Client: Which surface of the target does this binder cover?

Consultant: A mostly helical patch on an HPr family phosphocarrier protein from Actinomycetes, where nonpolar side chains lie among arginines. Every structure and binding effect here is a computer prediction, not a measurement.

Client: The target sequence is: PPTCPGGQDDHVPAPGETATRTDSAGETAHATVTLRNPLGLHARPAALLSRAVAELGVPVTIDGVNAASVLELMRLGATGGRELTVAAHGPGAQAAVRAVVAQVAEGFGEA

The starting design, a 68-residue minibinder, is: NLSPGERLFLYMLARVYRRFGGPEAMTEDNFFKAMMADPETRAQFGGDADYMRDFARDLAREWRRLQQ

Predicted complex (target, then binder):
């Protein structure tokens, strides 16, 4: 059973995640992750990632663009080795950022 | 300099125009049909129809934004 004190922030951030304290419904989170697959966010990985983001039900951005849009992800022109900033705000933001970071870190089956 | 997303958008606009006619035909369904009919585009999405429909939706949405 969890016995963590301190009401507002009983979350321990995952590696590579920056925990931002929330004091209301304004939870926020961001983390960086490096693309591992050489071609990066081309059509298939962008579609896979955008689908995963849409299923989270939490708005997520990657380098400032809507990560639930295949077109916007492809507009980044991001290839292997590029560091991406994943950000989210609102309820579930930390879990959403962690899930997206994990998806990117897996390399889309192309690493 | 056009991003890969912008290049594919322009490519798909031209293909929808050629197959279905002018600007009123730039719909999600027609983008999807044009993508499915193009082997090179199918390969870019790993042949996954659901992913291609997601992109087709984004293309139609972008087209509508540009008409405003």
């Amino acid at each position: 059973p969890p016995t963590c004190p301190g009401g507002q922030d009983d979350h321990v951030p995952a590696p590579g995640e920056t925990a931002t304290r929330t004091d209301s419904a304004g939870e926020t989170a961001h983390a960086t992750v490096t693309l591992r697959n050489p071609l990066g966010l081309h059509a298939r990985p962008a579609a896979l990632l955008s689908r995963a983001v849409a299923e989270l039900g939490v708005p997520v951005t990657i380098d400032g663009v809507n990560a639930a849009s295949v077109l916007e992800l492809m507009r980044l022109g991001a290839t292997g080795g590029r560091e991406l900033t994943v950000a989210a705000h609102g309820p579930g933001a930390q879990a959403a950022v962690r899930a997206v970071v994990a998806q990117v870190a897996e390399g889309f089956g192309e690493a | 300099n056009l991003s890969p997303g912008e290049r594919l958008f322009l490519y798909m606009l031209a293909r929808v125009y050629r197959r279905f006619g002018g600007p009123e035909a730039m719909t999600e369904d027609n983008f999807f049909k044009a993508m499915m009919a193009d082997p090179e585009t199918r390969a870019q999405f790993g042949g996954d129809a659901d992913y291609m429909r997601d992109f087709a939706r984004d293309l139609a949405r972008e087209w509508r934004r540009l008409q405003q």

Each trial edits the baseline, meaning the best design so far. What happens with Y51L?

Consultant: The binder's Y51, in helix 4, rests against the target's R44, A47 and L48. Predicted affinity falls with leucine. It keeps A47 and L48 but misses R44, and the binder's P4 loses contact with target G77. The longer aromatic side chain probably spans this stretch better.

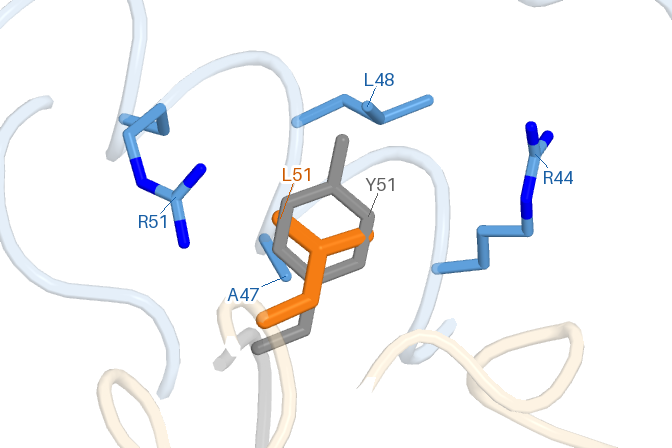
Y51L beside target R44, A47, L48 and R51, with the old side chain gray, the new one orange and target residues blue. The close-ups each come from a single predicted structure, whose polar contacts are dashed; only those that persist from model to model count as bonds in the text.

Client: What about F45Y, in the binder's helix 3?

Consultant: F45 lies against the target's A43 and A47. Adding the hydroxyl brings a large predicted loss, and the variant cannot be placed reliably on the target. Alanine side chains offer no hydrogen bond partner, so a polar tip may be costly to bury here.

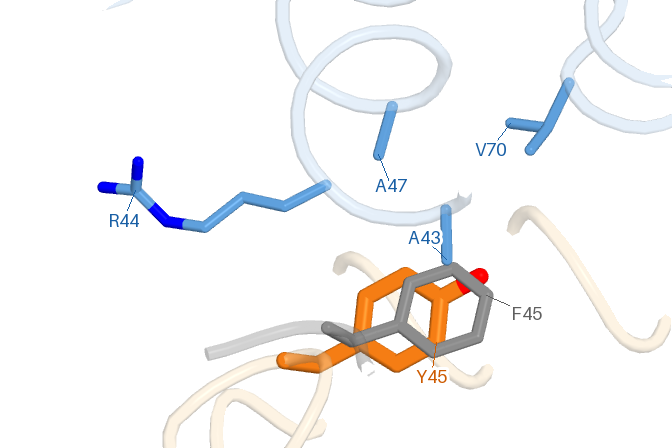
F45Y with target A43, R44, A47 and V70.

Client: And Q44D, next door on the binder?

Consultant: Q44 makes a backbone-to-backbone hydrogen bond with the target's R44. Aspartate is expected to hurt. The bond survives, so the contacts don't explain the result, though aspartate generally suits a helix less well than glutamine.

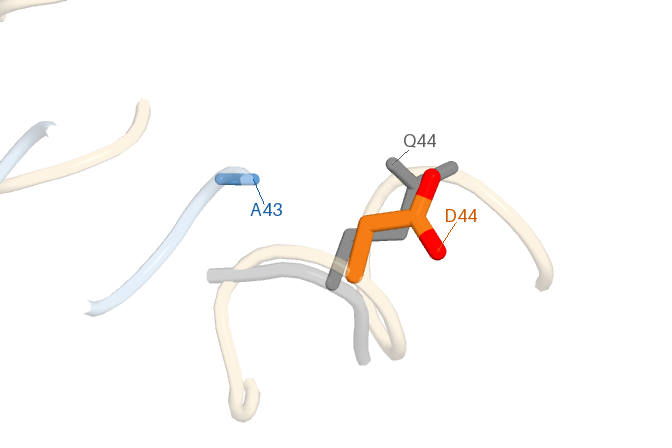
Q44D near target A43.

Client: How does G5I fare in the binder's helix 1?

Consultant: G5 only grazes the target's L71, M74 and R75. Predicted binding is much weaker with isoleucine, and no dependable binding arrangement emerges. Glycine lets a backbone come very close to another surface, and there may be no room for a branched side chain.

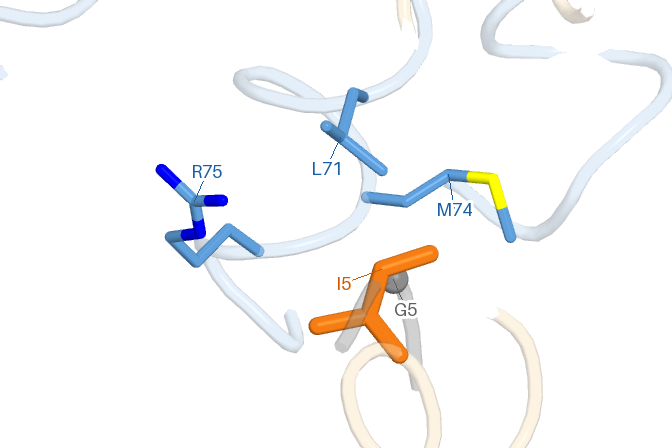
G5I with target L71, M74 and R75.

Client: What does E62M do in the binder's helix 4?

Consultant: E62 leans on the target's L71 and forms a salt bridge with its R75. The edit gives a large predicted loss, leaving the binder's placement uncertain. Methionine could in principle cover a leucine, but it cannot pair with arginine, which suggests that the charge matters.

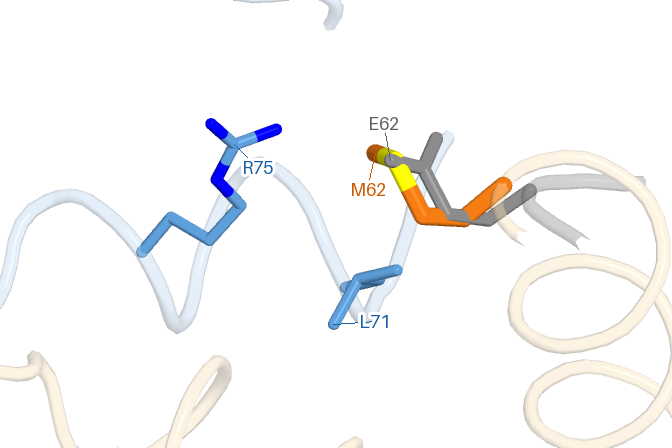
E62M with target L71 and R75.

Client: How about G46D, in the binder's loop after helix 3?

Consultant: G46 makes only glancing contact with the target's R44. Predicted affinity falls sharply. The aspartate does lie against R44 and form a salt bridge, but the binder's Q44 loses its backbone bond to that arginine, and its P4 leaves target G77. The loop may need a shape that glycine adopts easily, and the new charge pair apparently cannot pay for disturbing it.

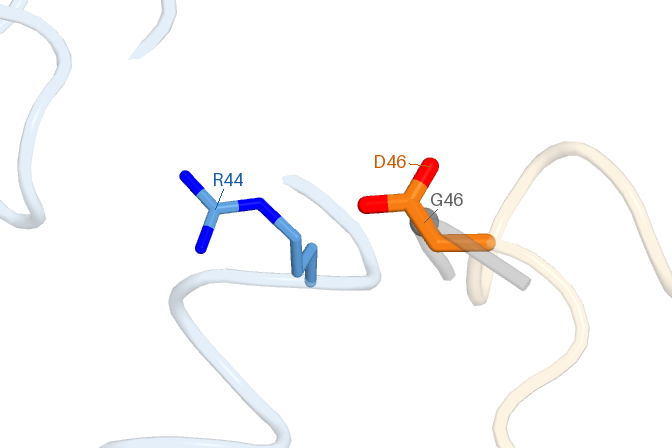
G46D with target R44.

Client: Back at binder position 44, what does Q44P give?

Consultant: It replaces the glutamine whose backbone bonds to the target's R44, and the result is a predicted loss. That bond again remains, while the binder's P4 loses target G77. Proline, like aspartate, is a poor fit within a helix, so both edits may unsettle the end of helix 3.

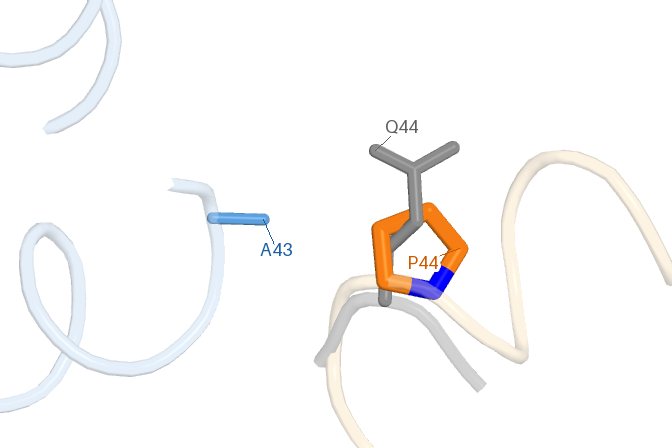
Q44P near target A43.

Client: What happens with F55M in the binder's helix 4?

Consultant: F55 sits against a nonpolar cluster on the target, V70, L71 and M74. Methionine brings a predicted gain, so this design becomes the baseline. M55 keeps V70 and L71 but gives up M74, and the binder's E62 now lies near the target's like-charged E72. Those changes don't explain the gain. Possibly a slender, flexible side chain settles against the cluster more easily than a rigid ring.

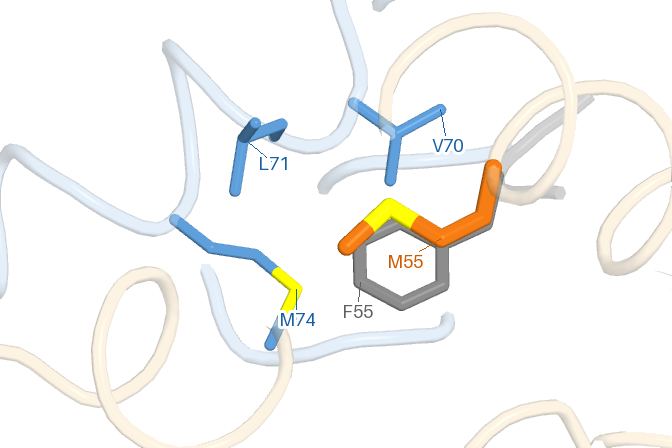
F55M with target V70, L71 and M74.

Client: With M55 in place, what about E6Y in the binder's helix 1?

Consultant: E6 lies along the target's R75 and forms a salt bridge with it. Tyrosine is expected to hurt badly. It merely brushes target L71, the binder's L8 loses target M74, and the binder's E62 loses its own bridge to R75. Trading the acid for a bulky ring seems to disrupt this whole corner of the interface.

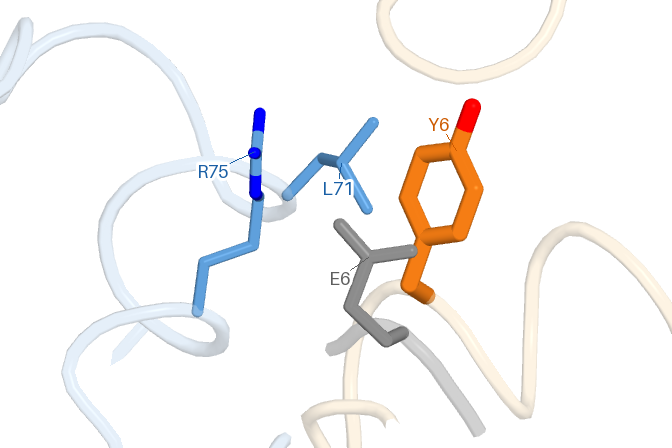
E6Y with target L71 and R75.

Client: And E6Q at the same position?

Consultant: This swaps the glutamate paired with the target's R75 for a neutral residue of nearly the same shape. Predicted binding is weaker, though the drop is smaller than with tyrosine. Q6 hardly reaches R75 and the salt bridge is gone. With size almost unchanged, the missing charge is the likely cause.

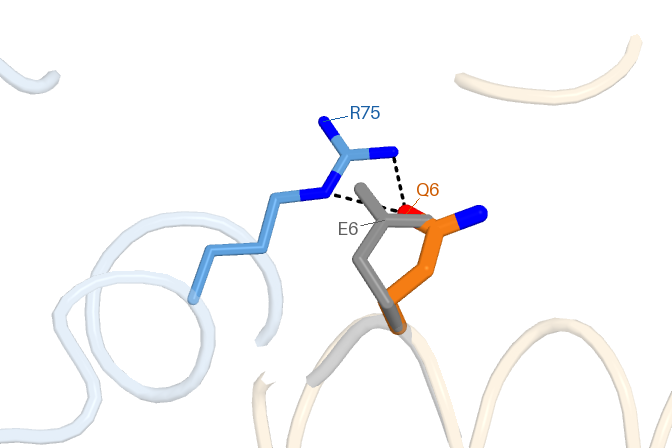
E6Q with target R75.

Client: What does M55L do to the binder?

Consultant: M55 contacts the target's V70 and L71. Predicted affinity drops steeply with leucine, and the modelled complex becomes unreliable. Phenylalanine and methionine both support an interface here, so being nonpolar is evidently not enough. Leucine is shorter than either, and its forked end may fit the cluster poorly.

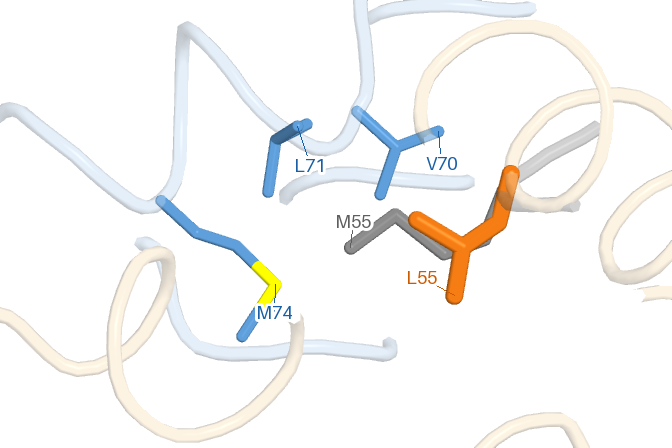
M55L with target V70, L71 and M74.

Client: How does the binder's E62K come out?

Consultant: In this baseline, E62 touches the target's L71, bridges to R75 and sits near the acidic E72. Reversing the charge gives a large predicted loss, with no trustworthy placement of the binder. Lysine might suit E72, but it would put a positive charge beside R75. Together with the methionine result, this suggests that pairing with R75 outweighs any repulsion from E72.

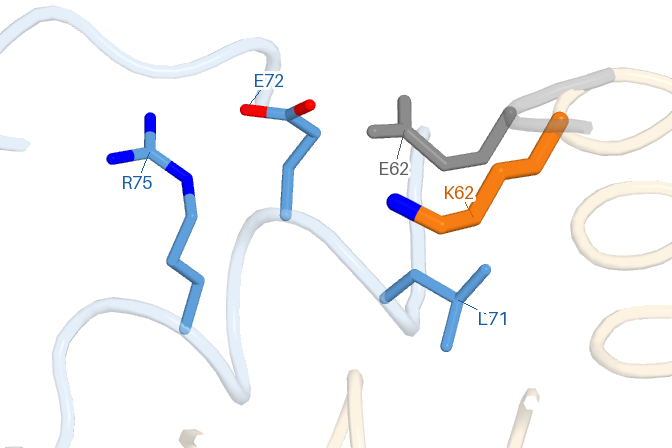
E62K with target L71, E72 and R75.

Client: And F45L on the binder?

Consultant: That removes the ring covering the target's A43 and A47, and it is expected to hurt greatly. It is unclear where this variant would sit. Leucine may cover too little of the alanine surface, while tyrosine adds length and polarity, so the site appears to need both the size and the nonpolar character of phenylalanine.

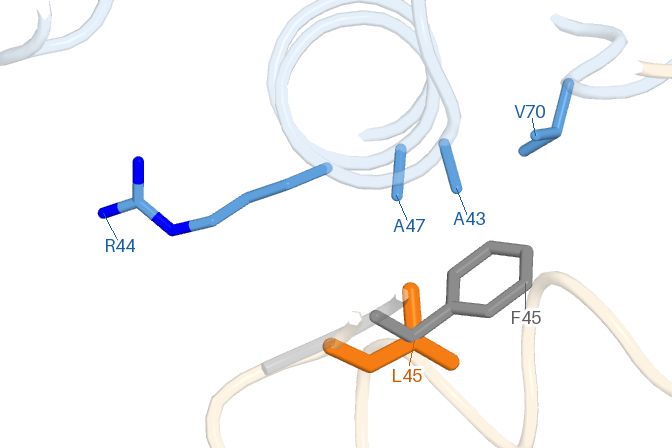
F45L with target A43, R44, A47 and V70.

Client: What about the binder's E6D?

Consultant: E6 rests along the target's R75 and pairs with its charge. Predicted affinity rises with aspartate, and the edit joins M55 in the baseline. D6 keeps the salt bridge without lying along the arginine. It retains the charge that glutamine and tyrosine lack, and the shorter side chain may give up less freedom on pairing or let helix 1 sit closer.

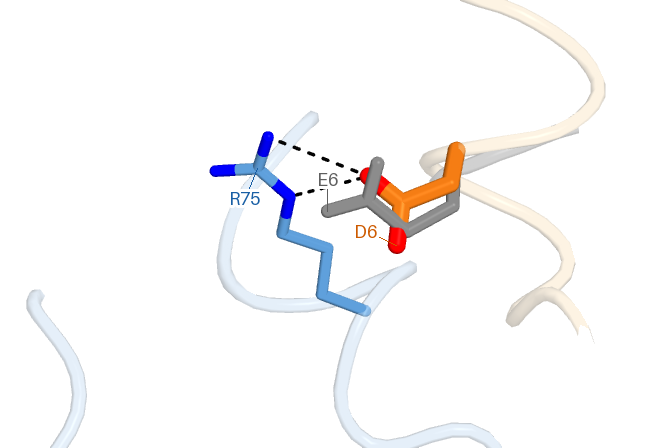
E6D with target R75.

Client: Building on M55 and D6, what does P4D do?

Consultant: The binder's P4, at the start of helix 1, touches G77 in a target loop. Predicted binding is about the same with aspartate, so the baseline stands. D4 only skims target M74, and a backbone hydrogen bond that the baseline makes between binder G5 and target M74 disappears. Aspartate is often comfortable in a helix's first turn, which may offset the lost contacts.

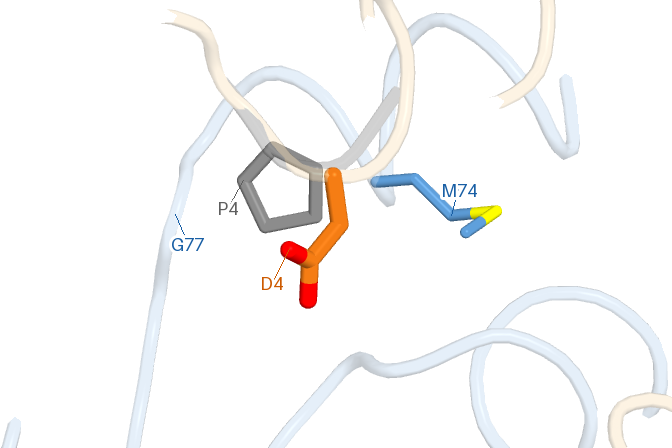
P4D with target M74 and G77.

Client: What happens with D58Y in the binder's helix 4?

Consultant: D58 nestles against the target's S69 and hydrogen bonds to it, as well as to the backbone of V70 and L71. Tyrosine causes a large predicted loss, and its binding geometry is left in doubt. A small carboxylate is well suited to accepting bonds from exposed backbone NH groups at the start of a target helix. A bulky neutral ring probably cannot reproduce that arrangement.

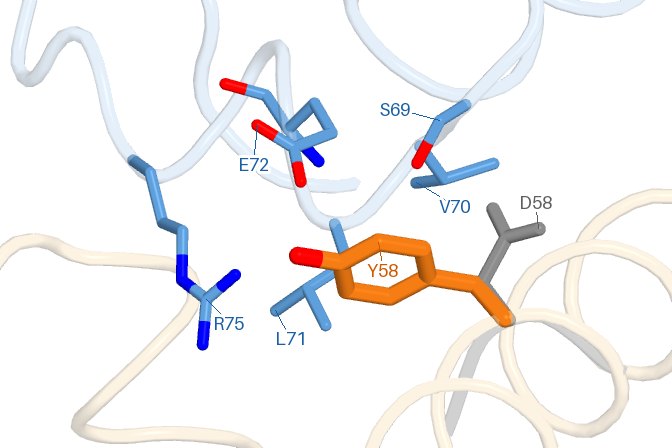
D58Y, with the variant laid onto the earlier design's pose, beside target S69, V70, L71, E72 and R75.

Client: And P4N on the binder?

Consultant: This again replaces the proline touching target G77. Predicted affinity is essentially unchanged, and P4 stays. N4 makes faint contact with target M74, binder G5 loses its backbone bond to M74, and binder L59 gains contact with target L71. Since a charged and a neutral replacement fare alike, the G77 contact seems dispensable.

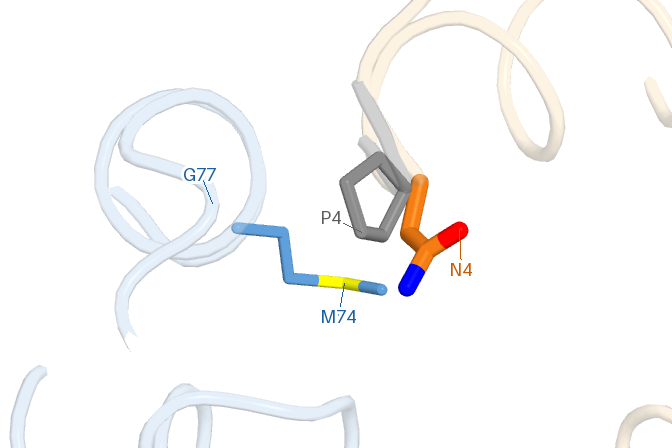
P4N with target M74 and G77.

Client: What does the binder's G5L give?

Consultant: In the baseline, G5 forms that backbone hydrogen bond with the target's M74. Predicted binding is far weaker with leucine, and no credible complex results. The position 4 variants lose the bond at little apparent cost, so crowding is the likelier explanation, as with isoleucine.

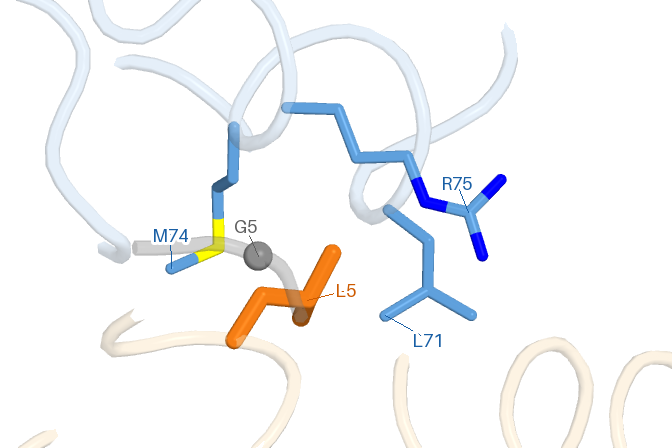
G5L with target L71, M74 and R75.

Client: Which design is best overall?

Consultant: The one carrying F55M and E6D. Its predicted binding is much stronger than that of the starting design, and its interface is modelled with confidence. Its sequence is: NLSPGDRLFLYMLARVYRRFGGPEAMTEDNFFKAMMADPETRAQFGGDADYMRDMARDLAREWRRLQQ

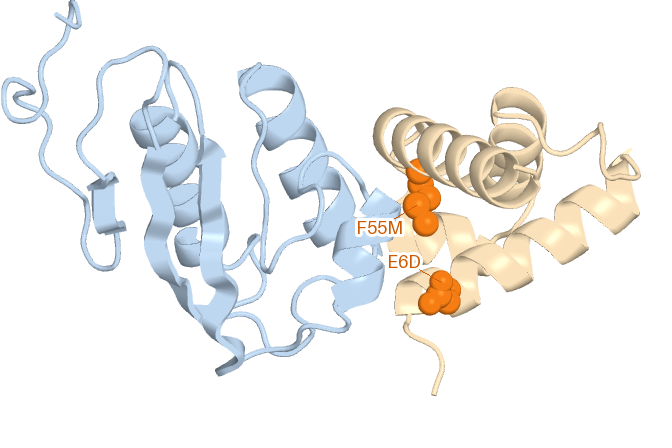
The whole final complex, with the target pale blue, the binder pale orange and the side chains that differ from the start as orange spheres.

Client: So what does this target want from a binder?

Consultant: The predictions favor acids at binder positions 6 and 62, both paired with the target's R75, with aspartate preferred at 6 and glutamate kept at 62. They also favor aspartate at binder position 58, bonding to target S69 and the backbone of V70 and L71. The binder's D50 and D54 pair with target R51 in the final model, but no trial tests them.

On the nonpolar surface, shape appears to count. The favored binder residues are phenylalanine at 45 over target A43 and A47, tyrosine at 51 across target R44, A47 and L48, and methionine at 55 against target V70 and L71. Binder position 4 tolerates small polar replacements.

The predictions argue against leucine at binder positions 45, 51 or 55, tyrosine at 45 or 58, neutral or positive residues in place of the acids facing target R75, and helix-unfriendly residues at binder position 44. They favor keeping the binder's G5 and G46, since bulk at the former and even a new salt bridge at the latter come with large predicted losses.